Substitutions in a nanobody designed against an Enterococcus protein

The target is the pyridoxamine 5'-phosphate oxidase putative domain-containing protein from Enterococcus.

Target sequence: MNTYETMHKLIQISQTFLISTIDVRGFPTTIVVSPPLQRDGIQMMTFYLNGNGESVENIIRDGKGSVCCYREKSYQSLSLKGKFSIRPFSEEDRALLNQYQLKLDHEEPVTVVFETMIAKVHAEGRTVNLVL

Starting nanobody, numbered sequentially: QVQLVESGGGLVQAGDSLTLSCAASGRTSEIFAMGWFRQHPGKEREFVASIILVNRKTYYADSVKGRFTISRDDVKNMVYLQMNSLKPEDTAVYYCAALESIRGANWRGRVDYWGQGTQVTVSS

The predicted pose of the binder on its target:
């Protein structure tokens, strides 16, 4: 399985994702989020977030951040560096919510868009970095 | 498409107050943030104030903080700029602005929609 296939598979099977944003003091804020609503490979993905959360405030200030997922059993991980942006939560986005996301029922939902600049994958004891 | 129409500009005396309004029409569900910029003669447009529509969080330029207040009417898709304690330095064309998405705090150069502008003149 090539590097891109490994990254795609990790995203596909992951039930939870970690996103990191930069707080007002320059420290990372990391939260656990549900899987992306939509994506274009590893290049772009969208997330369902609460508009009143700290991560949204951080992104409004500075869009730099990261997305991470991993598979414990195989010691595989993917770390993406890139930029977040935020747009209104649409009816199309709402139609993509899974059962867990429906139960979250964010009162002021937003769609957070991540565009990958650098990908780092660890698999089979090796690490590969890709610039997009 | 989104269309923005400003109103409320005019001539006032230093120390007076003035309220600008911006009406948004068209595909307004795609707008994440609205705000105001102003342009002094011979200069580039500068940021004045903005409001995030979903959570009403507001941001201000240092030069207007404490004197200007941005607000939103949920029902009418209206955004207001209340300008108090006006100074001659506030004389400018004021533009309503809208963004479909936001990436970082800096609005400069990333505005998706502009209004036509409304003149505010503050005499001594």
């Amino acid at each position: 399985m090539n590097t891109y296939e490994t990254m795609h598979k990790l995203i596909q099977i992951s039930q939870t994702f970690l996103i990191s944003t930069i707080d007002v003091r320059g420290f990372p804020t990391t939260i656990v989020v549900s899987p992306p609503l939509q994506r274009d490979g590893i290049q772009m993905m969208t997330f369902y977030l609460n508009g009143n959360g700290e991560s949204v405030e951080n992104i409004i200030r500075d869009g730099k951040g990261s997305v991470c997922c991993y598979r414990e059993k195989s010691y595989q991980s993917l770390s993406l560096k890139g930029k977040f942006s935020i747009r209104p939560f649409s009816e199309e986005d709402r139609a993509l919510l899974n059962q867990y996301q429906l139960k979250l029922d964010h009162e002021e939902p937003v769609t957070v868009v991540f565009e990958t600049m650098i990908a780092k994958v660890h698999a089979e004891g090796r690490t590969v970095n890709l610039v997009l | 498409q989104v269309q923005l129409v400003e109103s409320g500009g005019g001539l006032v005396q230093a120390g007076d107050s003035l309220t600008l309004s911006c009406a948004a029409s068209g595909r307004t569900s795609e707008i994440f943030a609205m705000g105001w910029f102003r342009q002094h003669p011979g200069k580039e447009r500068e940021f004045v104030a903005s409001i995030i529509l979903v959570n009403r969080k507001t941001y201000y330029a240092d030069s207007v903080k404490g004197r200007f207040t941005i607000s939103r009417d949920d029902v009418k898709n209206m955004v207001y700029l209340q300008m108090n304690s006006l100074k001659p330095e506030d004389t400018a064309v004021y533009y309503c602005a809208a963004l479909e998405s936001i990436r970082g705090a800096n609005w400069r150069g990333r505005v998706d929609y502009w209004g036509q502008g409304t003149q505010v003149t503050v005499s001594s």

All structures and outcomes below are computational predictions of the binding interface, not measurements.

1. Glu30Val/Gly104Leu is expected to be a weaker binder than the starting design. Originally, Glu30 in CDR1 only grazes target Pro88, while Gly104 in CDR3 forms a backbone hydrogen bond with target Ile59. The mutant cannot be placed reliably on the target. Glycine lets backbones approach closely, so leucine may crowd this spot, although neither substitution is tested alone.

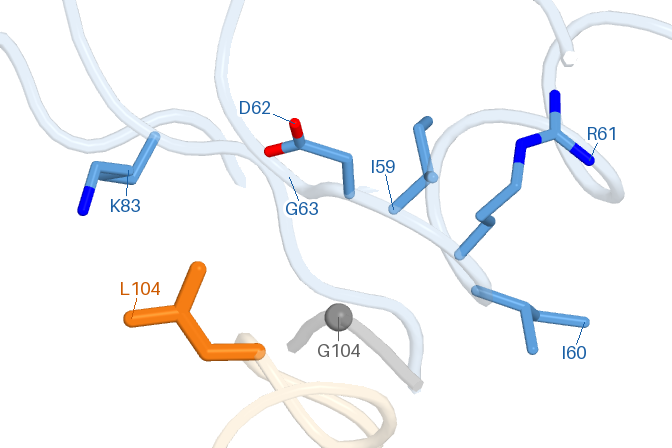
Gly104Leu near target Ile59, Ile60 and Gly63, with the old residue in gray, the new one in orange and target residues in blue. In every panel, a dashed line is a polar contact in that particular model; the text goes by what most predictions agree on, which may be fewer bonds.

2. Tyr59Lys/Ala105Ile is expected to bind far more weakly than the start. Binder Tyr59 in CDR2 lightly touches target Ile60, and binder Ala105 hydrogen-bonds to the backbones of target Ile60 and Arg61 while resting against Arg61. No dependable complex emerges for the mutant, perhaps because a branched isoleucine fits poorly so near the target helix.

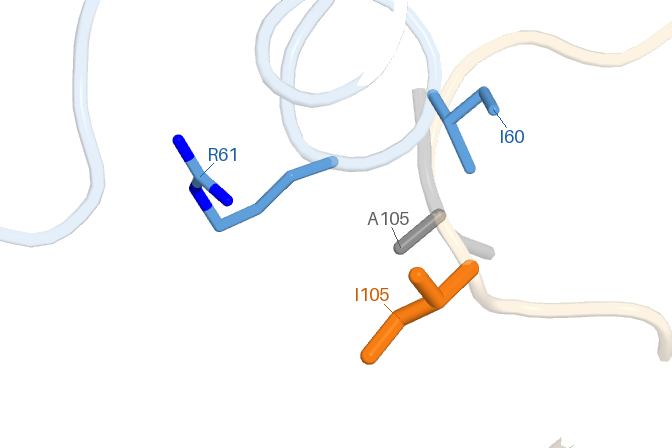
Ala105Ile beside target Ile60 and Arg61.

3. With Ile31Leu/Ile102Val, a weaker binder than the start is expected. Binder Ile31 skims target Pro88, whereas binder Ile102 lies against target Ile60 and pairs its backbone with target Ile86. Both substitutions are conservative and the mutant's position is uncertain, so the contacts do not explain the loss.

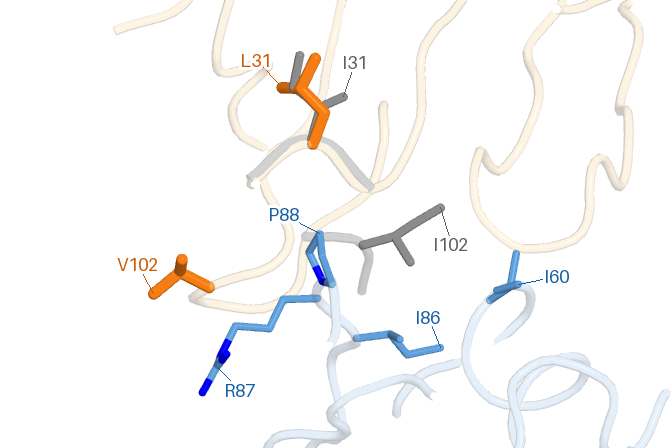
Ile102Val and Ile31Leu overlaid on the earlier design's pose, with target Ile60, Ile86 and Pro88.

4. Ile52Trp/Ser101Tyr/Gly104His is expected to be a weaker binder than the start. It enlarges binder residues that meet target Ile60, Arg87 and the Ile59 backbone, respectively. The mutant has no well-defined binding mode, and its rings may be too bulky for these sites.

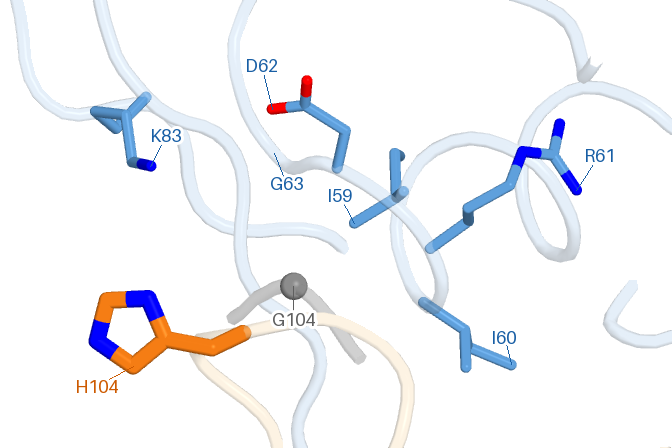
Gly104His with target Ile59 through Gly63 and Lys83.

5. Glu30Ser/Ala105Ser is expected to be a stronger binder and becomes the best design so far. Binder Ser30 grazes target Pro88, as the glutamate does. Binder Ser105 only brushes target Ile60 and Arg61, without alanine's backbone hydrogen bonds. These contacts do not account for the gain, and neither substitution can be credited separately.

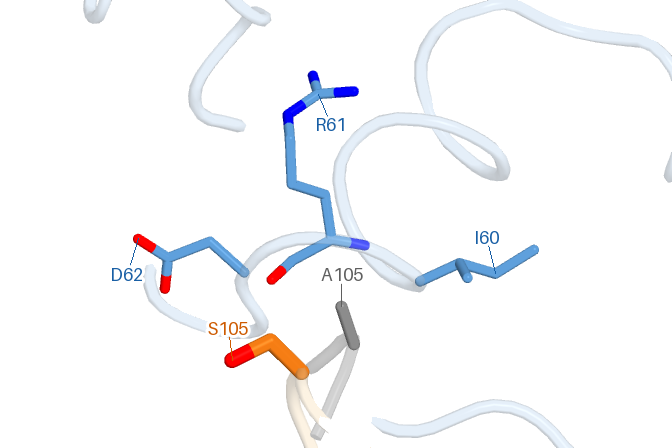
Ala105Ser beside target Ile60, Arg61 and Asp62.

6. Adding Ser29Val/Gly104Ser/Ser105Asp to mutant 5 gives what is expected to be a much weaker binder. The replaced residues make only glancing contacts: Ser29 with target Pro88, Gly104 around target Ile59 and Gly63, and Ser105 with target Ile60 and Arg61. The new complex is poorly defined. Serine may restrict a loop shape that glycine allows, or aspartate may be costly to shield from water.

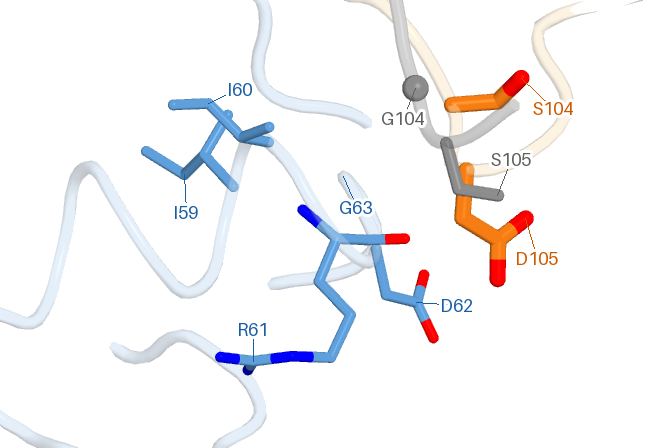
Gly104Ser and Ser105Asp with target Ile59 through Gly63.

7. Phe32Tyr/Lys57Arg is expected to be a far weaker binder than mutant 5. In that design, binder Phe32 sits against target Ile86, Arg87 and Pro88, and binder Lys57 forms a salt bridge with target Glu57. The mutant keeps both ring and charge, yet its placement is unreliable. The added hydroxyl may be a poor match for the largely nonpolar patch.

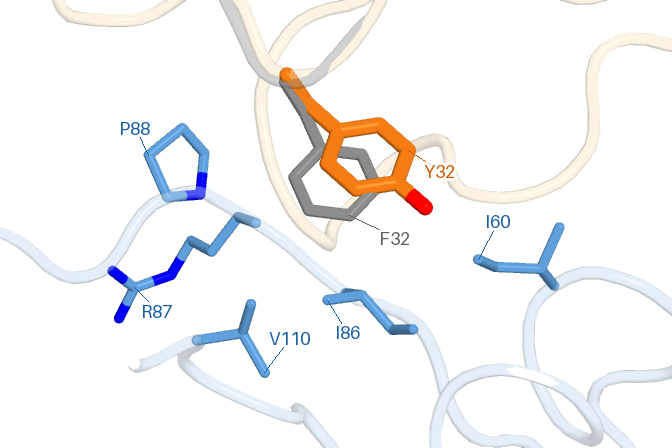
Phe32Tyr overlaid on the earlier design's pose, with target Ile86, Arg87, Pro88 and Val110.

8. Lys57Arg/Ile102Val/Arg108Leu is expected to be a stronger binder than mutant 5 and replaces it as the best design so far. Binder Arg57 retains the salt bridge to target Glu57, and Val102 retains the contacts with target Ile60 and Ile86. Binder position 108 makes no consistent contact before or after. Elsewhere, binder Arg103 gains a hydrogen bond to the target Phe84 backbone and binder Trp107 settles against target Ile60, suggesting that CDR3 seats differently. Ile102Val and Lys57Arg also occur in mutants 3 and 7, so an unfavorable combination need not rule out its parts.

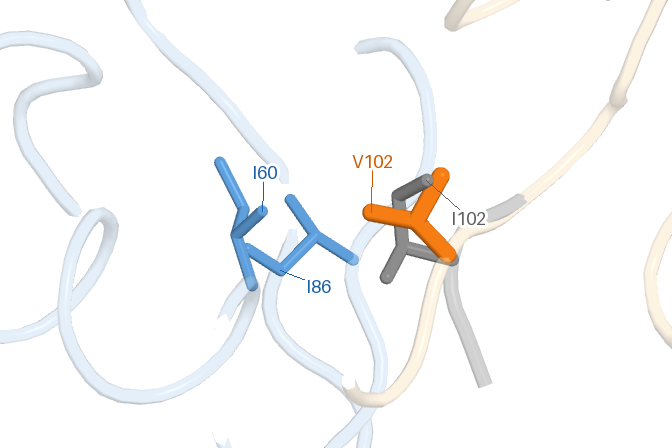
Ile102Val with target Ile60 and Ile86.

9. For Ser30Trp/Arg103Glu, the expectation is much weaker binding than for mutant 8. Binder Ser30 is marginal at target Pro88, but binder Arg103 lies along target Lys83 and Ser85, bonds to the Phe84 backbone and forms a salt bridge with Glu115. The mutant finds no convincing fit. Charge reversal near target Glu115 is a plausible cause, though the bulky tryptophan may contribute.

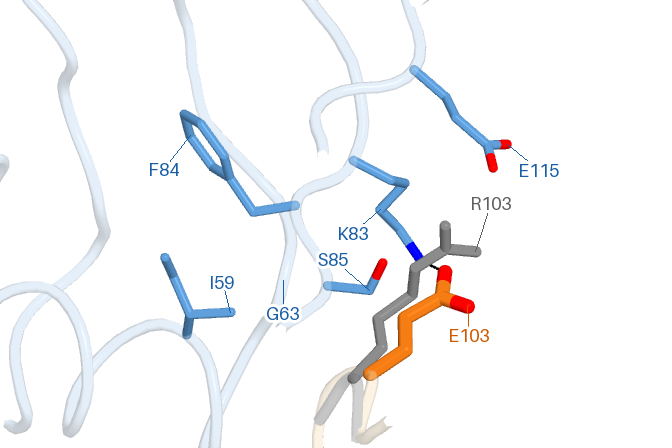
Arg103Glu with target Lys83, Phe84, Ser85 and Glu115.

10. Val54Tyr/Arg57Tyr is expected to be a far weaker binder than mutant 8. Beforehand, binder Val54 rests on target Glu108 and binder Arg57 pairs with target Glu57; afterward, no contacts can be trusted. Tyrosine cannot supply the salt bridge, and the rings may also crowd CDR2.

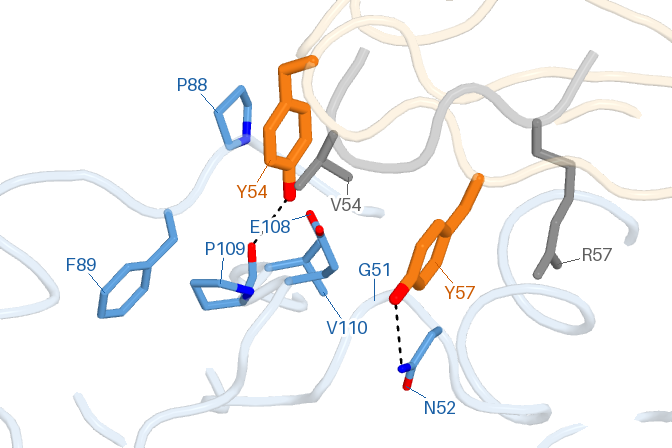
Val54Tyr and Arg57Tyr with target Gly51, Asn52, Glu108 and Val110.

11. Ile31Leu/Leu108Ala is expected to bind more weakly than mutant 8. Binder Leu31 still just reaches target Pro88, and Ala108, like the leucine, has no stable target contact. However, the Arg103 hydrogen bond and Trp107 packing gained in mutant 8 disappear, and binder Phe32 loses target Val110. Leucine at binder position 108 may therefore support CDR3 indirectly.

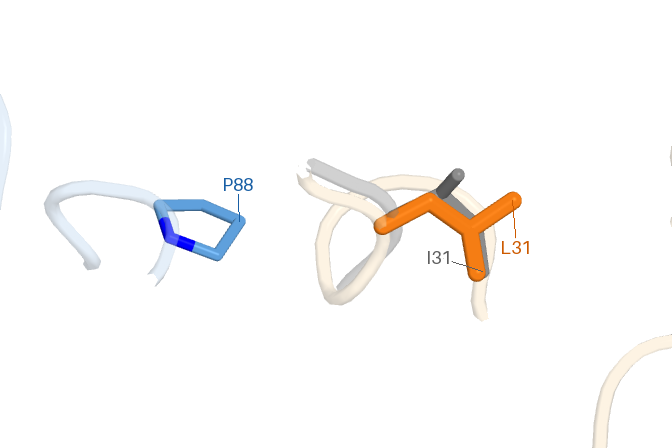
Ile31Leu beside target Pro88.

12. Ile31Leu/Phe32Tyr/Glu100Lys is expected to be a weaker binder than mutant 8. Binder positions 31 and 100 remain at the fringe of the interface. Binder Tyr32 keeps target Ile86, Arg87 and Pro88 but loses Val110. In CDR2, Val54 leaves target Glu108 and Asn55 loses its hydrogen bond to the target Gly51 backbone. Together with mutant 7, this suggests that the patch prefers phenylalanine.

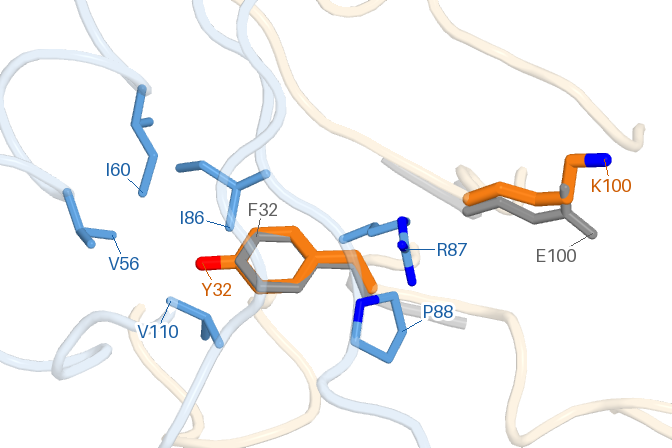
Phe32Tyr and Glu100Lys with target Ile86, Arg87, Pro88 and Val110.

13. From Val54Asn/Gly104Tyr, a much weaker binder than mutant 8 is expected. In the parent, binder Val54 contacts target Glu108 and binder Gly104 hydrogen-bonds to the backbones of target Ile59 and Ile60. As with every mutant replacing Gly104, no reliable complex is predicted, consistent with little room for a side chain there. Losing valine's nonpolar packing may also matter.

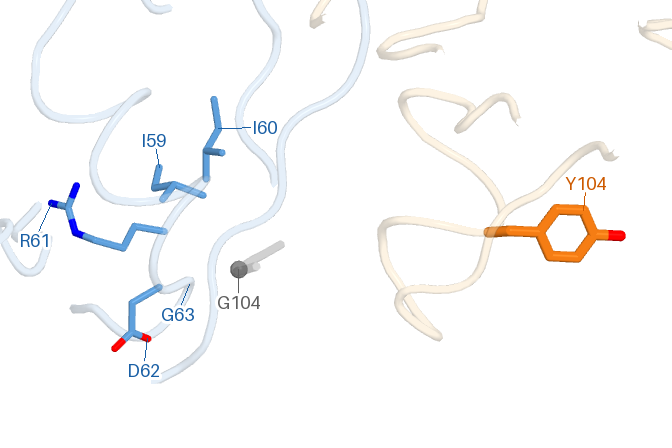
Gly104Tyr overlaid on the earlier design's pose, with target Ile59 through Gly63.

14. Ser30Val/Val102Phe is expected to be a far weaker binder than mutant 8. Binder Val30 still grazes target Pro88, and Phe102 preserves the packing with target Ile60 and the backbone bond to Ile86. The losses lie elsewhere: binder Phe32 leaves target Val110, and binder Arg103 loses its packing with target Lys83 and its bond to Phe84. The larger ring may displace neighboring parts of the interface.

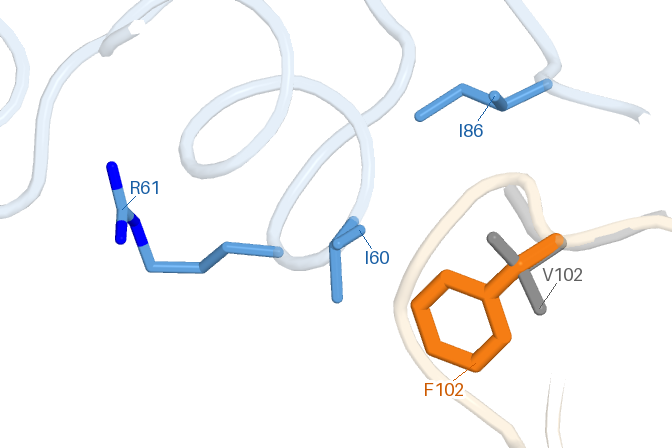
Val102Phe with target Ile60, Arg61 and Ile86.

15. Ile31Leu/Leu99Met is expected to be a stronger binder than mutant 8 and is kept. Binder Leu31 remains in slight contact with target Pro88, and binder position 99 has no persistent contact in either form. Binder Arg110 gains a hydrogen bond to the target Ile60 backbone, while binder Arg103 loses its target Lys83 packing and Phe84 bond, and binder Gly104 its bond to target Ile59. Methionine may reshape CDR3, but it is not tested alone, and this exchange of contacts does not clearly explain the gain.

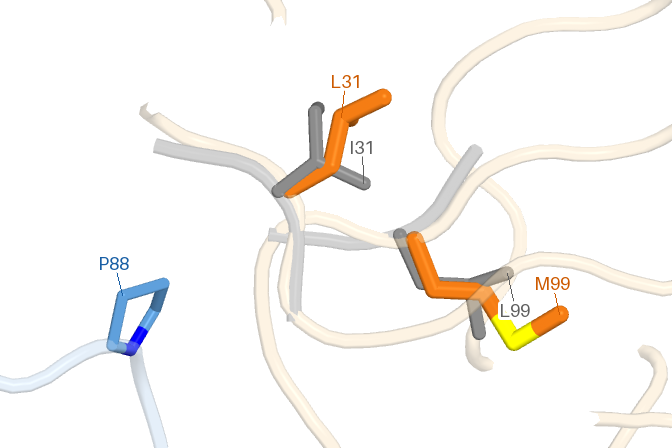
Ile31Leu and Leu99Met with target Pro88.

Mutant 15 is the best design overall. It carries Glu30Ser/Ile31Leu/Lys57Arg/Leu99Met/Ile102Val/Ala105Ser/Arg108Leu, has a confidently predicted interface and is expected to be a far stronger binder than the start.

Final sequence: QVQLVESGGGLVQAGDSLTLSCAASGRTSSLFAMGWFRQHPGKEREFVASIILVNRRTYYADSVKGRFTISRDDVKNMVYLQMNSLKPEDTAVYYCAAMESVRGSNWLGRVDYWGQGTQVTVSS

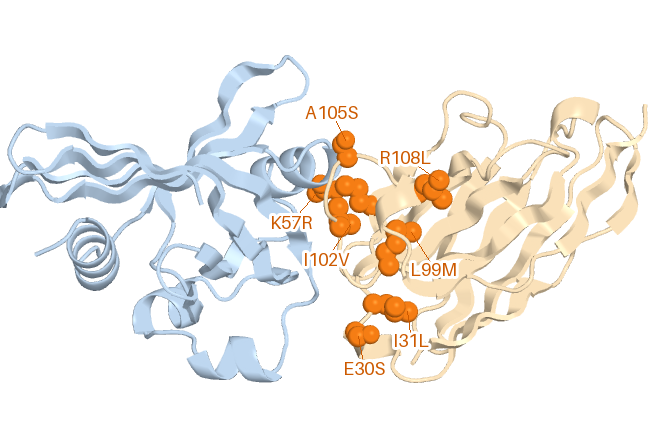
The final complex, with the target in pale blue, the binder in pale orange and side chains that differ from the start as orange spheres.

The predictions favor a binder that surrounds target Ile60 with nonpolar and aromatic side chains, here Ile52, Tyr59, Val102 and Trp107, while binder Arg110 bonds to its backbone. Binder position 102, which also pairs with the target Ile86 backbone, appears to suit a compact aliphatic residue, and binder Phe32 covers target Ile86, Arg87, Pro88 and Val110. In CDR2, a positive charge at position 57 and a hydrogen bond from Tyr59 complement target Glu57, Val54 meets target Glu108, and Asn55 bonds to target Gly51 and Asn52.

The predictions also favor glycine at binder position 104 and a small, neutral residue at 105. They disfavor tyrosine at 32, aromatic bulk at 52, 54 or 102, loss of the charge at 57, and acidic residues at 103 or 105. Because every mutant combines substitutions, each of these preferences remains an inference.